The starting design was a nanobody placed against PriA, a bacterial helicase that helps restart stalled DNA replication.

Target sequence: MATSLHCFNCNKELTFPGNVGRRDECPHCRSDVHVCKNCEHYDVKVYNECRETQADVVREKDRANFCDYFTPRKGANSAEDKKAALRAAAEALFKKK

Starting nanobody: QVQLVETGGGLVQAGGSLRLSCATSGFNIKYNMMGWYRQAPGKERELVASIDEDGDTRYADSVKGRFTISRDNAKNTISLEMNSLKPDDTAVYYCNIIYAYDTEPDNWGQGTQVTVSS

Backbone model:
């Protein structure tokens, strides 16, 4: 019953033997893991940036929370895809004038 | 939370050099692409240098060959060595994470002023 997800900050794949603990940190970048930005329900376009309407309001979407509806997001980007996406993002920023 | 503190700016004559430093906290630069930006009065903030987690660097054409970005993962800092400075380099300089997927940084430091006199 392992849980896996990609860290929202560094995009490294994380695997936990059970559920993600509320105080777990990414072993690579030390970001909190139990956060809205790692959650399947996270959506910047809706109220509370969360598609789960019964969840309490969480102000800090990148900090550990006590949300009972936290569901690790599946299908995070691979390390190779993230690297390519970062290169493209930097290229776009250099071209903005 | 992500925090960035830029230092090392100052007044320098054209042709001079400065070394900027960016102290970071709340994340680990080791796993992030980092960049230096600058913003002159009345202009939009622009990216001038980037360094990825593998250490590969890239630069805006206007600074290529004159600026060098570097990272010190043990100290969680990034630096910008600026040589052959020109008056057009006058700006407030900022560091930040470069995010993929149309994500923009939420937090910025106060920046460090670089003024290049002719």
């Amino acid at each position: 019953m392992a849980t896996s997800l990609h860290c929202f900050n560094c995009n490294k794949e994380l695997t936990f033997p059970g559920n993600v603990g509320r105080r777990d940190e990414c072993p690579h970048c030390r970001s909190d893991v139990h956060v809205c930005k790692n959650c399947e329900h996270y959506d910047v376009k809706v109220y509370n940036e969360c598609r789960e309407t019964q969840a309490d309001v969480v102000r800090e979407k990148d900090r550990a929370n006590f949300c009972d509806y936290f569901t690790p997001r599946k299908g995070a980007n691979s390390a190779e895809d993230k690297k390519a996406a970062l290169r493209a993002a930097a290229e776009a920023l250099f071209k903005k004038k | 939370q992500v925090q960035l503190v830029e230092t090392g700016g100052g007044l320098v004559q054209a042709g001079g050099s400065l070394r900027l430093s960016c102290a970071t906290s709340g994340f680990n630069i080791k796993y992030n692409m980092m960049g230096w930006y600058r913003q002159a009065p009345g202009k939009e903030r622009e990216l001038v240098a980037s360094i990825d987690e593998d250490g590969d660097t890239r630069y805006a054409d206007s600074v290529k060959g004159r600026f060098t970005i570097s990272r010190d993962n043990a100290k969680n800092t990034i630096s910008l060595e600026m040589n052959s400075l020109k008056p057009d380099d006058t700006a407030v300089y900022y560091c930040n994470i470069i995010y993929a997927y149309d994500t923009e940084p939420d937090n910025w430091g106060q920046g460090t002023q670089v003024t290049v006199s002719s």

The structures and outcomes described here were all computed, with each design judged at its predicted interface, and none was measured. Residues are numbered sequentially along each chain, not by an antibody scheme.

The nanobody leaned on a target helix. Its Leu47, Ser50, Arg58 and Ala60 gathered around the target's Phe94, its Leu47 and Ile98 met Leu93, and its Met33 and Ala100 met Leu86. Salt bridges joined binder Glu53, Asp54 and Arg58 to target Lys12, Lys83 and Glu91, respectively. In CDR1, Tyr31 lay against the target's Cys10, Lys12, His28 and Cys29.

The first design combined Arg58His and Tyr59Asn in CDR2, and predicted binding was about the same. Histidine kept the contact with the target's Phe94. It gave up the salt bridge to Glu91 but also removed a positive charge near the target's Arg87, so loss and relief may have cancelled. Binder position 59 only grazed Phe94 with either side chain. The starting design remained the incumbent, the best so far and the base for the next replacements.

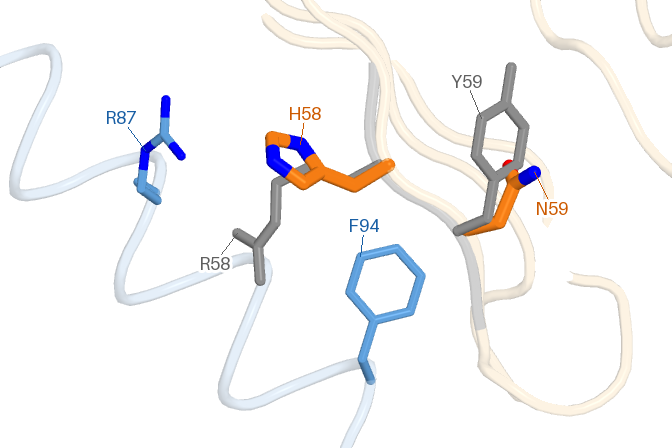
Arg58His and Tyr59Asn near target Arg87 and Phe94, with old side chains in gray, new ones in orange and target residues in blue. Only one of the repeated predictions is pictured each time, with dashes for its possible hydrogen bonds; a bond that most other predictions lack is treated as absent in the text.

Asn32Ser in CDR1 and Glu104Asp in CDR3 together left predicted affinity essentially unchanged. Asn32 had only brushed the target's Asn9, and neither new residue made a lasting contact. The pose shifted, and binder Tyr31 came away from the target's Cys10 and His28, which suggests those contacts were worth little. Neither replacement was kept.

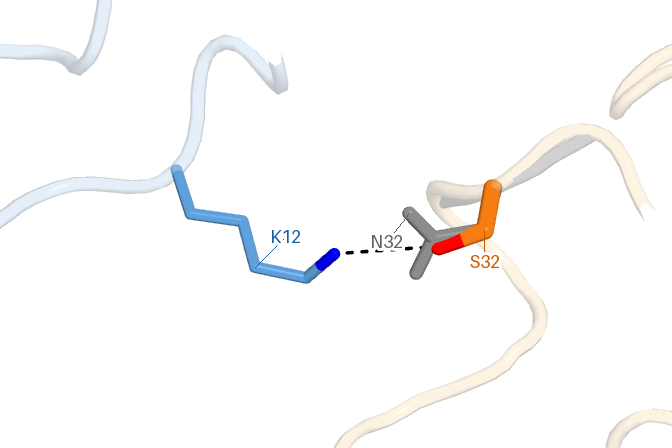
Asn32Ser, with target Lys12.

With Ile98Lys and Tyr99Leu in CDR3, the nanobody was less likely to bind, by the model. It could not be placed reliably, so there were no new contacts to read. Ile98 had rested on the target's Leu93, while Tyr99 had skimmed Asn9, Leu86 and Ala89. A charge on that greasy surface was a plausible cause, though losing the aromatic ring may also have mattered. The incumbent stayed.

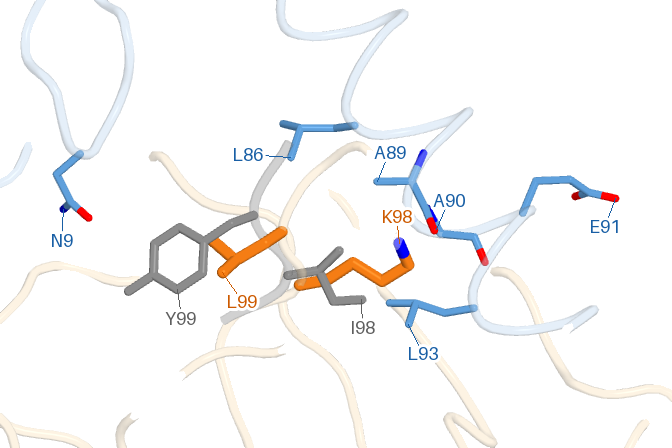
Ile98Lys and Tyr99Leu laid onto the earlier pose, with target Leu86, Ala89, Ala90 and Leu93.

Another CDR3 design carried Tyr101Asp and Asp102Gly, and it was expected to be a stronger binder. Tyr101 had lain against the target's Asn77 and Ala85, whereas the aspartate formed a salt bridge with Lys45. Gly102 lightly touched target Ala89, where the old aspartate had made no steady contact.

The pose moved as well. Binder Tyr31 left the target's Cys10, Lys12 and His28, and CDR1 settled on another loop: Gly26 made a backbone hydrogen bond with target Asn48, while Phe27 and Asn28 engaged Glu49. The new charge pair and glycine's flexibility may both have encouraged the move. This design became the incumbent.

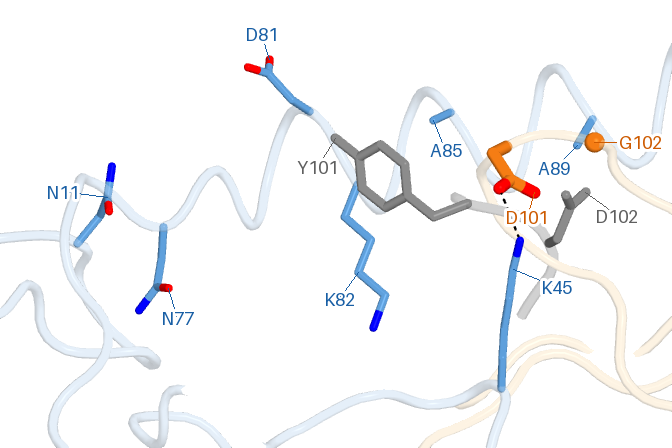
Tyr101Asp and Asp102Gly, with target Lys45, Asn77, Ala85 and Ala89.

Predicted affinity decreased sharply with Asn32Met and Met33Ser in CDR1, and no trustworthy pose emerged. In the incumbent, Asn32 hydrogen-bonded to the target's Glu49 and Met33 covered Leu86. The pair put a nonpolar side chain beside an acid and a small polar one beside a leucine, and either mismatch could explain the result. Both were discarded.

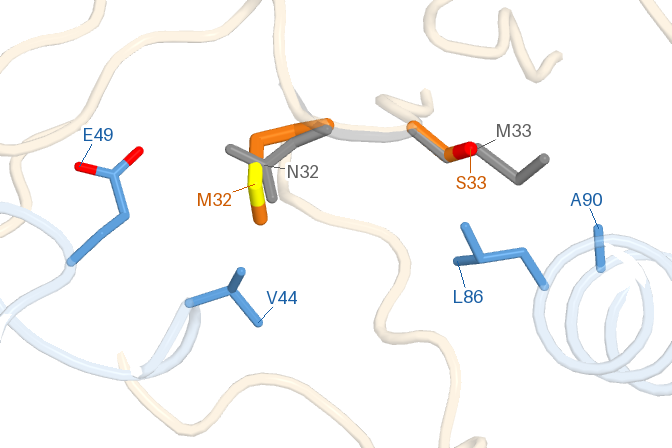
Asn32Met and Met33Ser laid onto the earlier pose, with target Val44, Glu49, Leu86 and Ala90.

Arg58His and Tyr59Asn then returned on the current incumbent, and predicted binding hardly changed. Histidine again stayed against the target's Phe94 without the Glu91 salt bridge, and binder Phe27 lost its contact with target Glu49. That bridge seemed dispensable in both poses. The incumbent was retained.

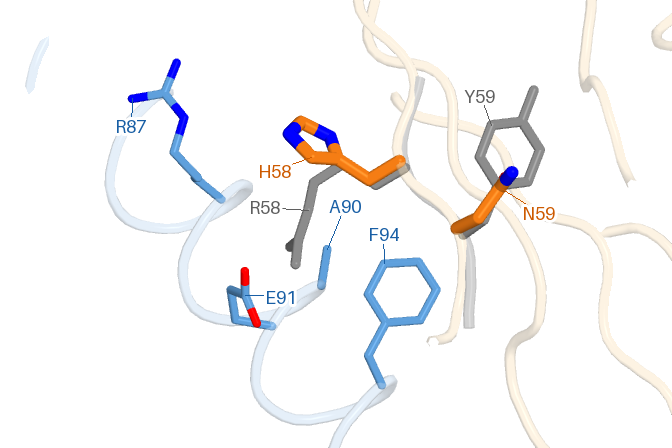
Arg58His and Tyr59Asn, with target Arg87, Ala90, Glu91 and Phe94.

The design with Ser50Leu in CDR2 and Ala100Ile in CDR3 was expected to be a much weaker binder. The model found no convincing way to dock it. Ser50 had sat against the target's Phe94, and Ala100 against Ala85 and Leu86. Larger hydrophobic side chains might seem to suit such partners, but one or both sites probably lacked the room. The small residues stayed.

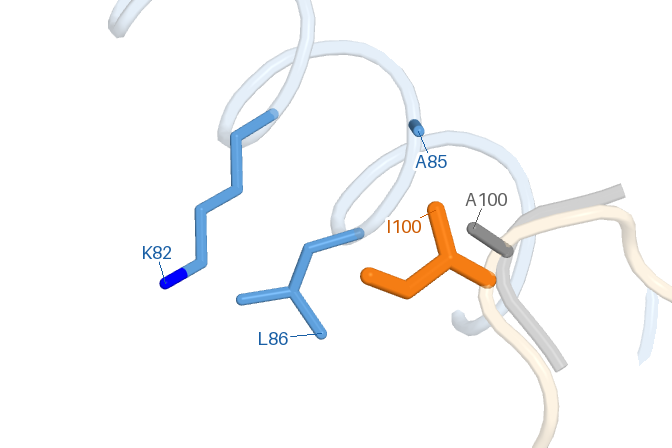
Ala100Ile, with target Lys82, Ala85 and Leu86.

Phe27Tyr and Asn32Lys, both in CDR1, increased predicted affinity. Where Asn32 had offered a hydrogen bond to the target's Glu49, lysine formed a salt bridge. It also lay along target Val44 and hydrogen-bonded to its backbone, making use of both its hydrocarbon stem and its charged tip. Tyr27 only skirted the target's Val44, Lys45, Val46 and Glu49, where phenylalanine had pressed on Glu49.

Elsewhere, binder Ile97 gained contact with Val44 as Tyr99 lost it, and hydrogen bonds from binder Tyr31 to target Glu60 and from binder Thr103 to target Lys45 disappeared. The contacts pointed to the lysine, though it was not tested alone. Both replacements entered the incumbent.

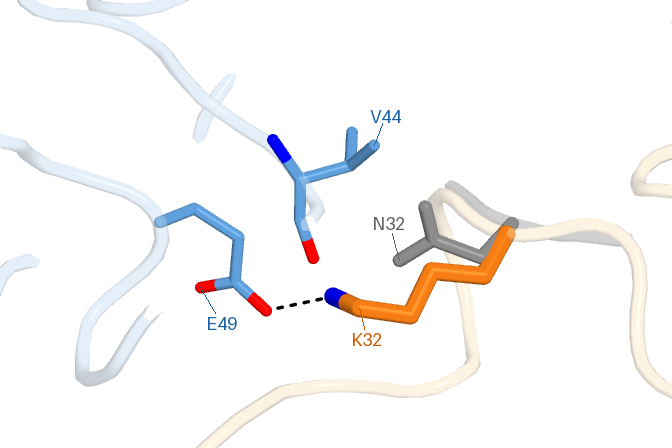
Asn32Lys, with target Val44 and Glu49.

Pairing Lys32Asn with Tyr99His made the nanobody far less likely to bind, by the model, and its placement became uncertain. The reversion removed the lysine that had held the target's Val44 and Glu49, while histidine offered a smaller, more polar ring where Tyr99 had rested on target Lys45. Earlier designs had docked with Asn32, so the change at 99 may have contributed. The incumbent stood.

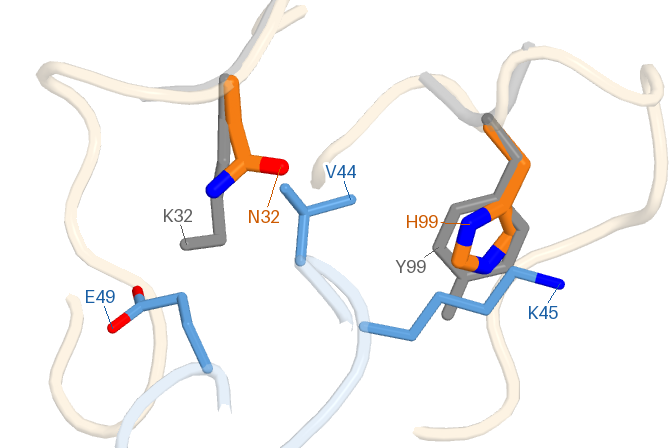
Lys32Asn and Tyr99His laid onto the earlier pose, with target Val44, Lys45 and Glu49.

Next came Tyr59Asn with Ile97Pro, and predicted binding was much stronger. The replaced residues' own contacts did not explain it: Asn59 still only grazed the target's Phe94, and Pro97 gave up isoleucine's contact with Val44. Nearby in CDR3, however, Ile98 gained the target's Ala89, Tyr99 regained Val44, and Thr103 recovered its hydrogen bond to Lys45. Binder Glu53 lost a salt bridge to target Lys37.

Proline restricts the backbone and may have held CDR3 in a suitable shape. Tyr59Asn had twice made no clear difference alongside Arg58His, which hinted at the proline without isolating it. This design took over as the incumbent.

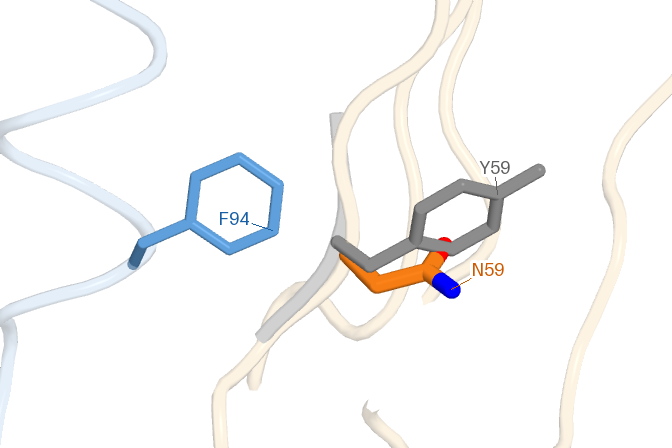
Tyr59Asn, with target Phe94.

Tyr31Glu and Lys32Tyr in CDR1 gave a design expected to be a far weaker binder, with no dependable pose. Tyr31 had lain against the target's Lys37 and Lys61, hydrogen-bonding to the Lys61 backbone and to Asp62. Glutamate lacked the ring and would bring a negative charge near Asp62, while tyrosine at 32 could not form a salt bridge with target Glu49. Neither was adopted.

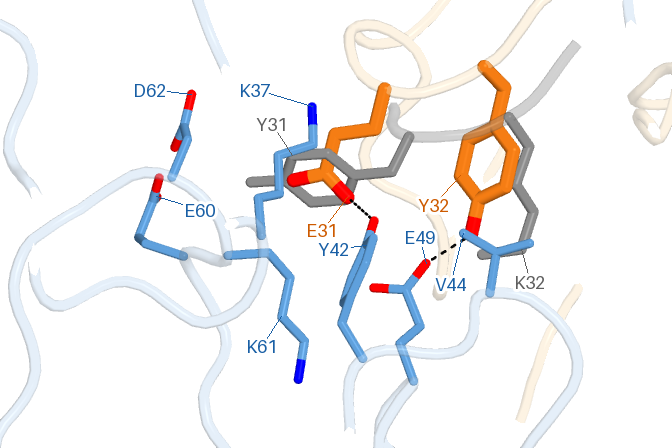
Tyr31Glu and Lys32Tyr, with target Lys37, Val44, Glu49, Lys61 and Asp62.

Predicted affinity decreased with Tyr27Phe and Lys30Ser, also in CDR1. Lys30 had formed a salt bridge with the target's Glu60, and the short serine made no lasting contact. Position 27 touched the target loop around Val46 and Glu49 only lightly with either ring. The lost charge pair was the simpler explanation, although tyrosine's hydroxyl may have counted too. The incumbent was unchanged.

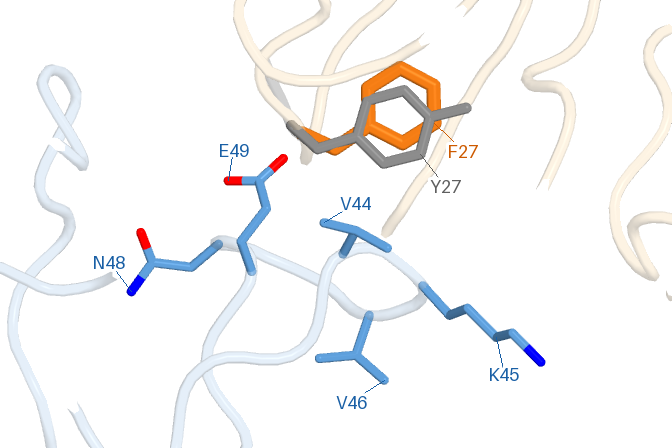
Tyr27Phe, with target Val44, Lys45, Val46, Asn48 and Glu49.

A design with Glu53Ile in CDR2 and Tyr99Gln in CDR3 was much less likely to bind, by the model, which could not settle on a pose. Glu53 had been only marginally in touch with the target's Lys37 and Leu86, but Tyr99 had covered Val44 and Lys45. Glutamine probably could not match the ring's broad surface, though removing an acid near Lys37 may also have hurt. Both replacements were dropped.

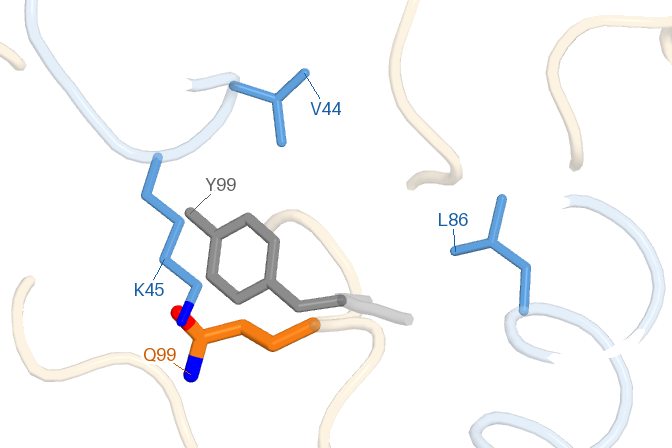
Tyr99Gln laid onto the earlier pose, with target Val44, Lys45 and Leu86.

With Tyr31Leu and Lys32Arg, predicted binding was much weaker. Arginine preserved the lysine's interactions with the target's Val44 and Glu49. Leucine touched target Glu49 and Lys61, but lost Lys37 and the hydrogen bonds to Lys61 and Asp62. Binder Tyr99 also slipped off Val44. The missing tyrosine looked the likelier cause, although arginine's bulk could have disturbed its neighbours. The incumbent held.

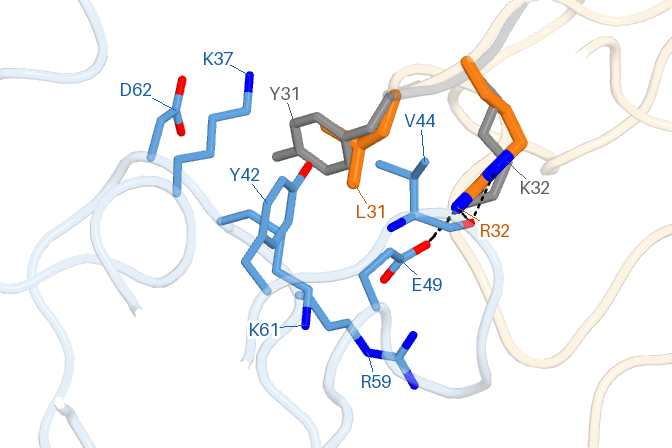
Tyr31Leu and Lys32Arg, with target Lys37, Val44, Glu49, Lys61 and Asp62.

Lys32Asn together with Ala100Pro brought a large decrease in predicted affinity. Asparagine only brushed the target's Val44 and Glu49, without lysine's salt bridge or hydrogen bond. Proline kept alanine's contact with target Leu86 but lost Ala85. Both the loop and the helix were thus held less closely, and the design was set aside.

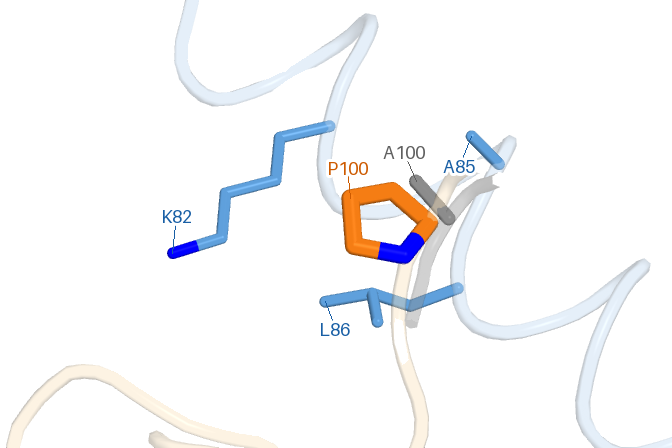
Ala100Pro, with target Lys82, Ala85 and Leu86.

The CDR3 pair Ile98Trp and Asp101Gln was expected to make a much weaker binder, and it yielded no credible pose. Ile98 had fitted against the target's Ala89, Ala90 and Leu93, where tryptophan may have been too large. Neutral glutamine could not maintain the salt bridge to target Lys45. Neither replacement was carried forward.

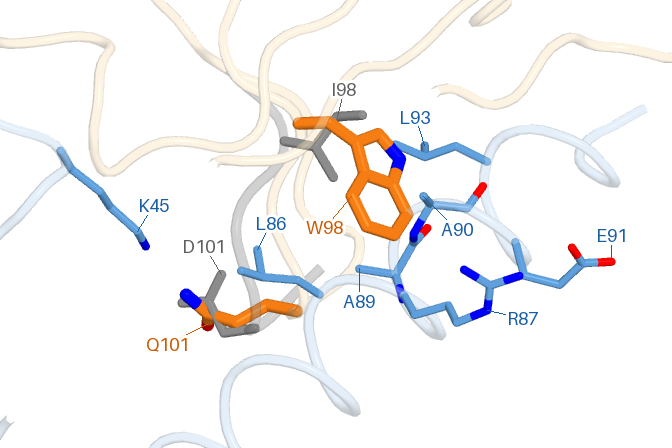
Ile98Trp and Asp101Gln laid onto the earlier pose, with target Lys45, Leu86, Ala89, Ala90 and Leu93.

The best design overall was therefore the incumbent carrying Phe27Tyr, Asn32Lys, Tyr59Asn, Ile97Pro, Tyr101Asp and Asp102Gly. Its predicted binding was far stronger than the starting design's, and its interface was modelled with confidence.

Final nanobody: QVQLVETGGGLVQAGGSLRLSCATSGYNIKYKMMGWYRQAPGKERELVASIDEDGDTRNADSVKGRFTISRDNAKNTISLEMNSLKPDDTAVYYCNPIYADGTEPDNWGQGTQVTVSS

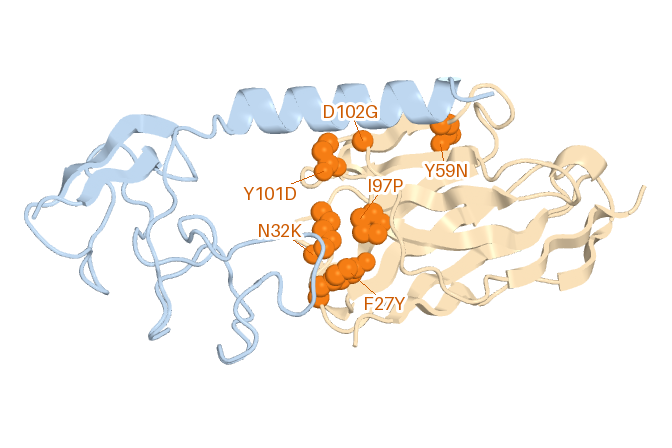
The final complex, with the target in pale blue, the binder in pale orange and side chains that differ from the start as orange spheres.

The predictions favored a binder that held both the target's helix and its charged loops. On the helix, target Leu86, Ala89, Ala90, Leu93 and Phe94 were covered by the binder's hydrophobic Met33, Leu47 and Ile98 and its small Ser50, Ala60 and Ala100. Binder Asp54 and Arg58 added salt bridges to target Lys83 and Glu91, though the latter appeared optional.

On the loops, the model favored matched charges: binder Lys30 for target Glu60, Lys32 for Glu49, and Asp101 for Lys45. It also favored tyrosine at binder position 31, against target Lys37, Lys61 and Asp62, and at 99, against Val44 and Lys45. Pro97 and Gly102 may have helped by shaping CDR3.

Since replacements came in pairs, each single-position lesson is an inference. With that caution, the predictions argued against extra bulk at binder positions 50, 98 and 100, a charge at 98, a small polar residue at 33, removing either of those tyrosines, and breaking the salt bridges to the target's loops made by Lys30, Lys32 and Asp101.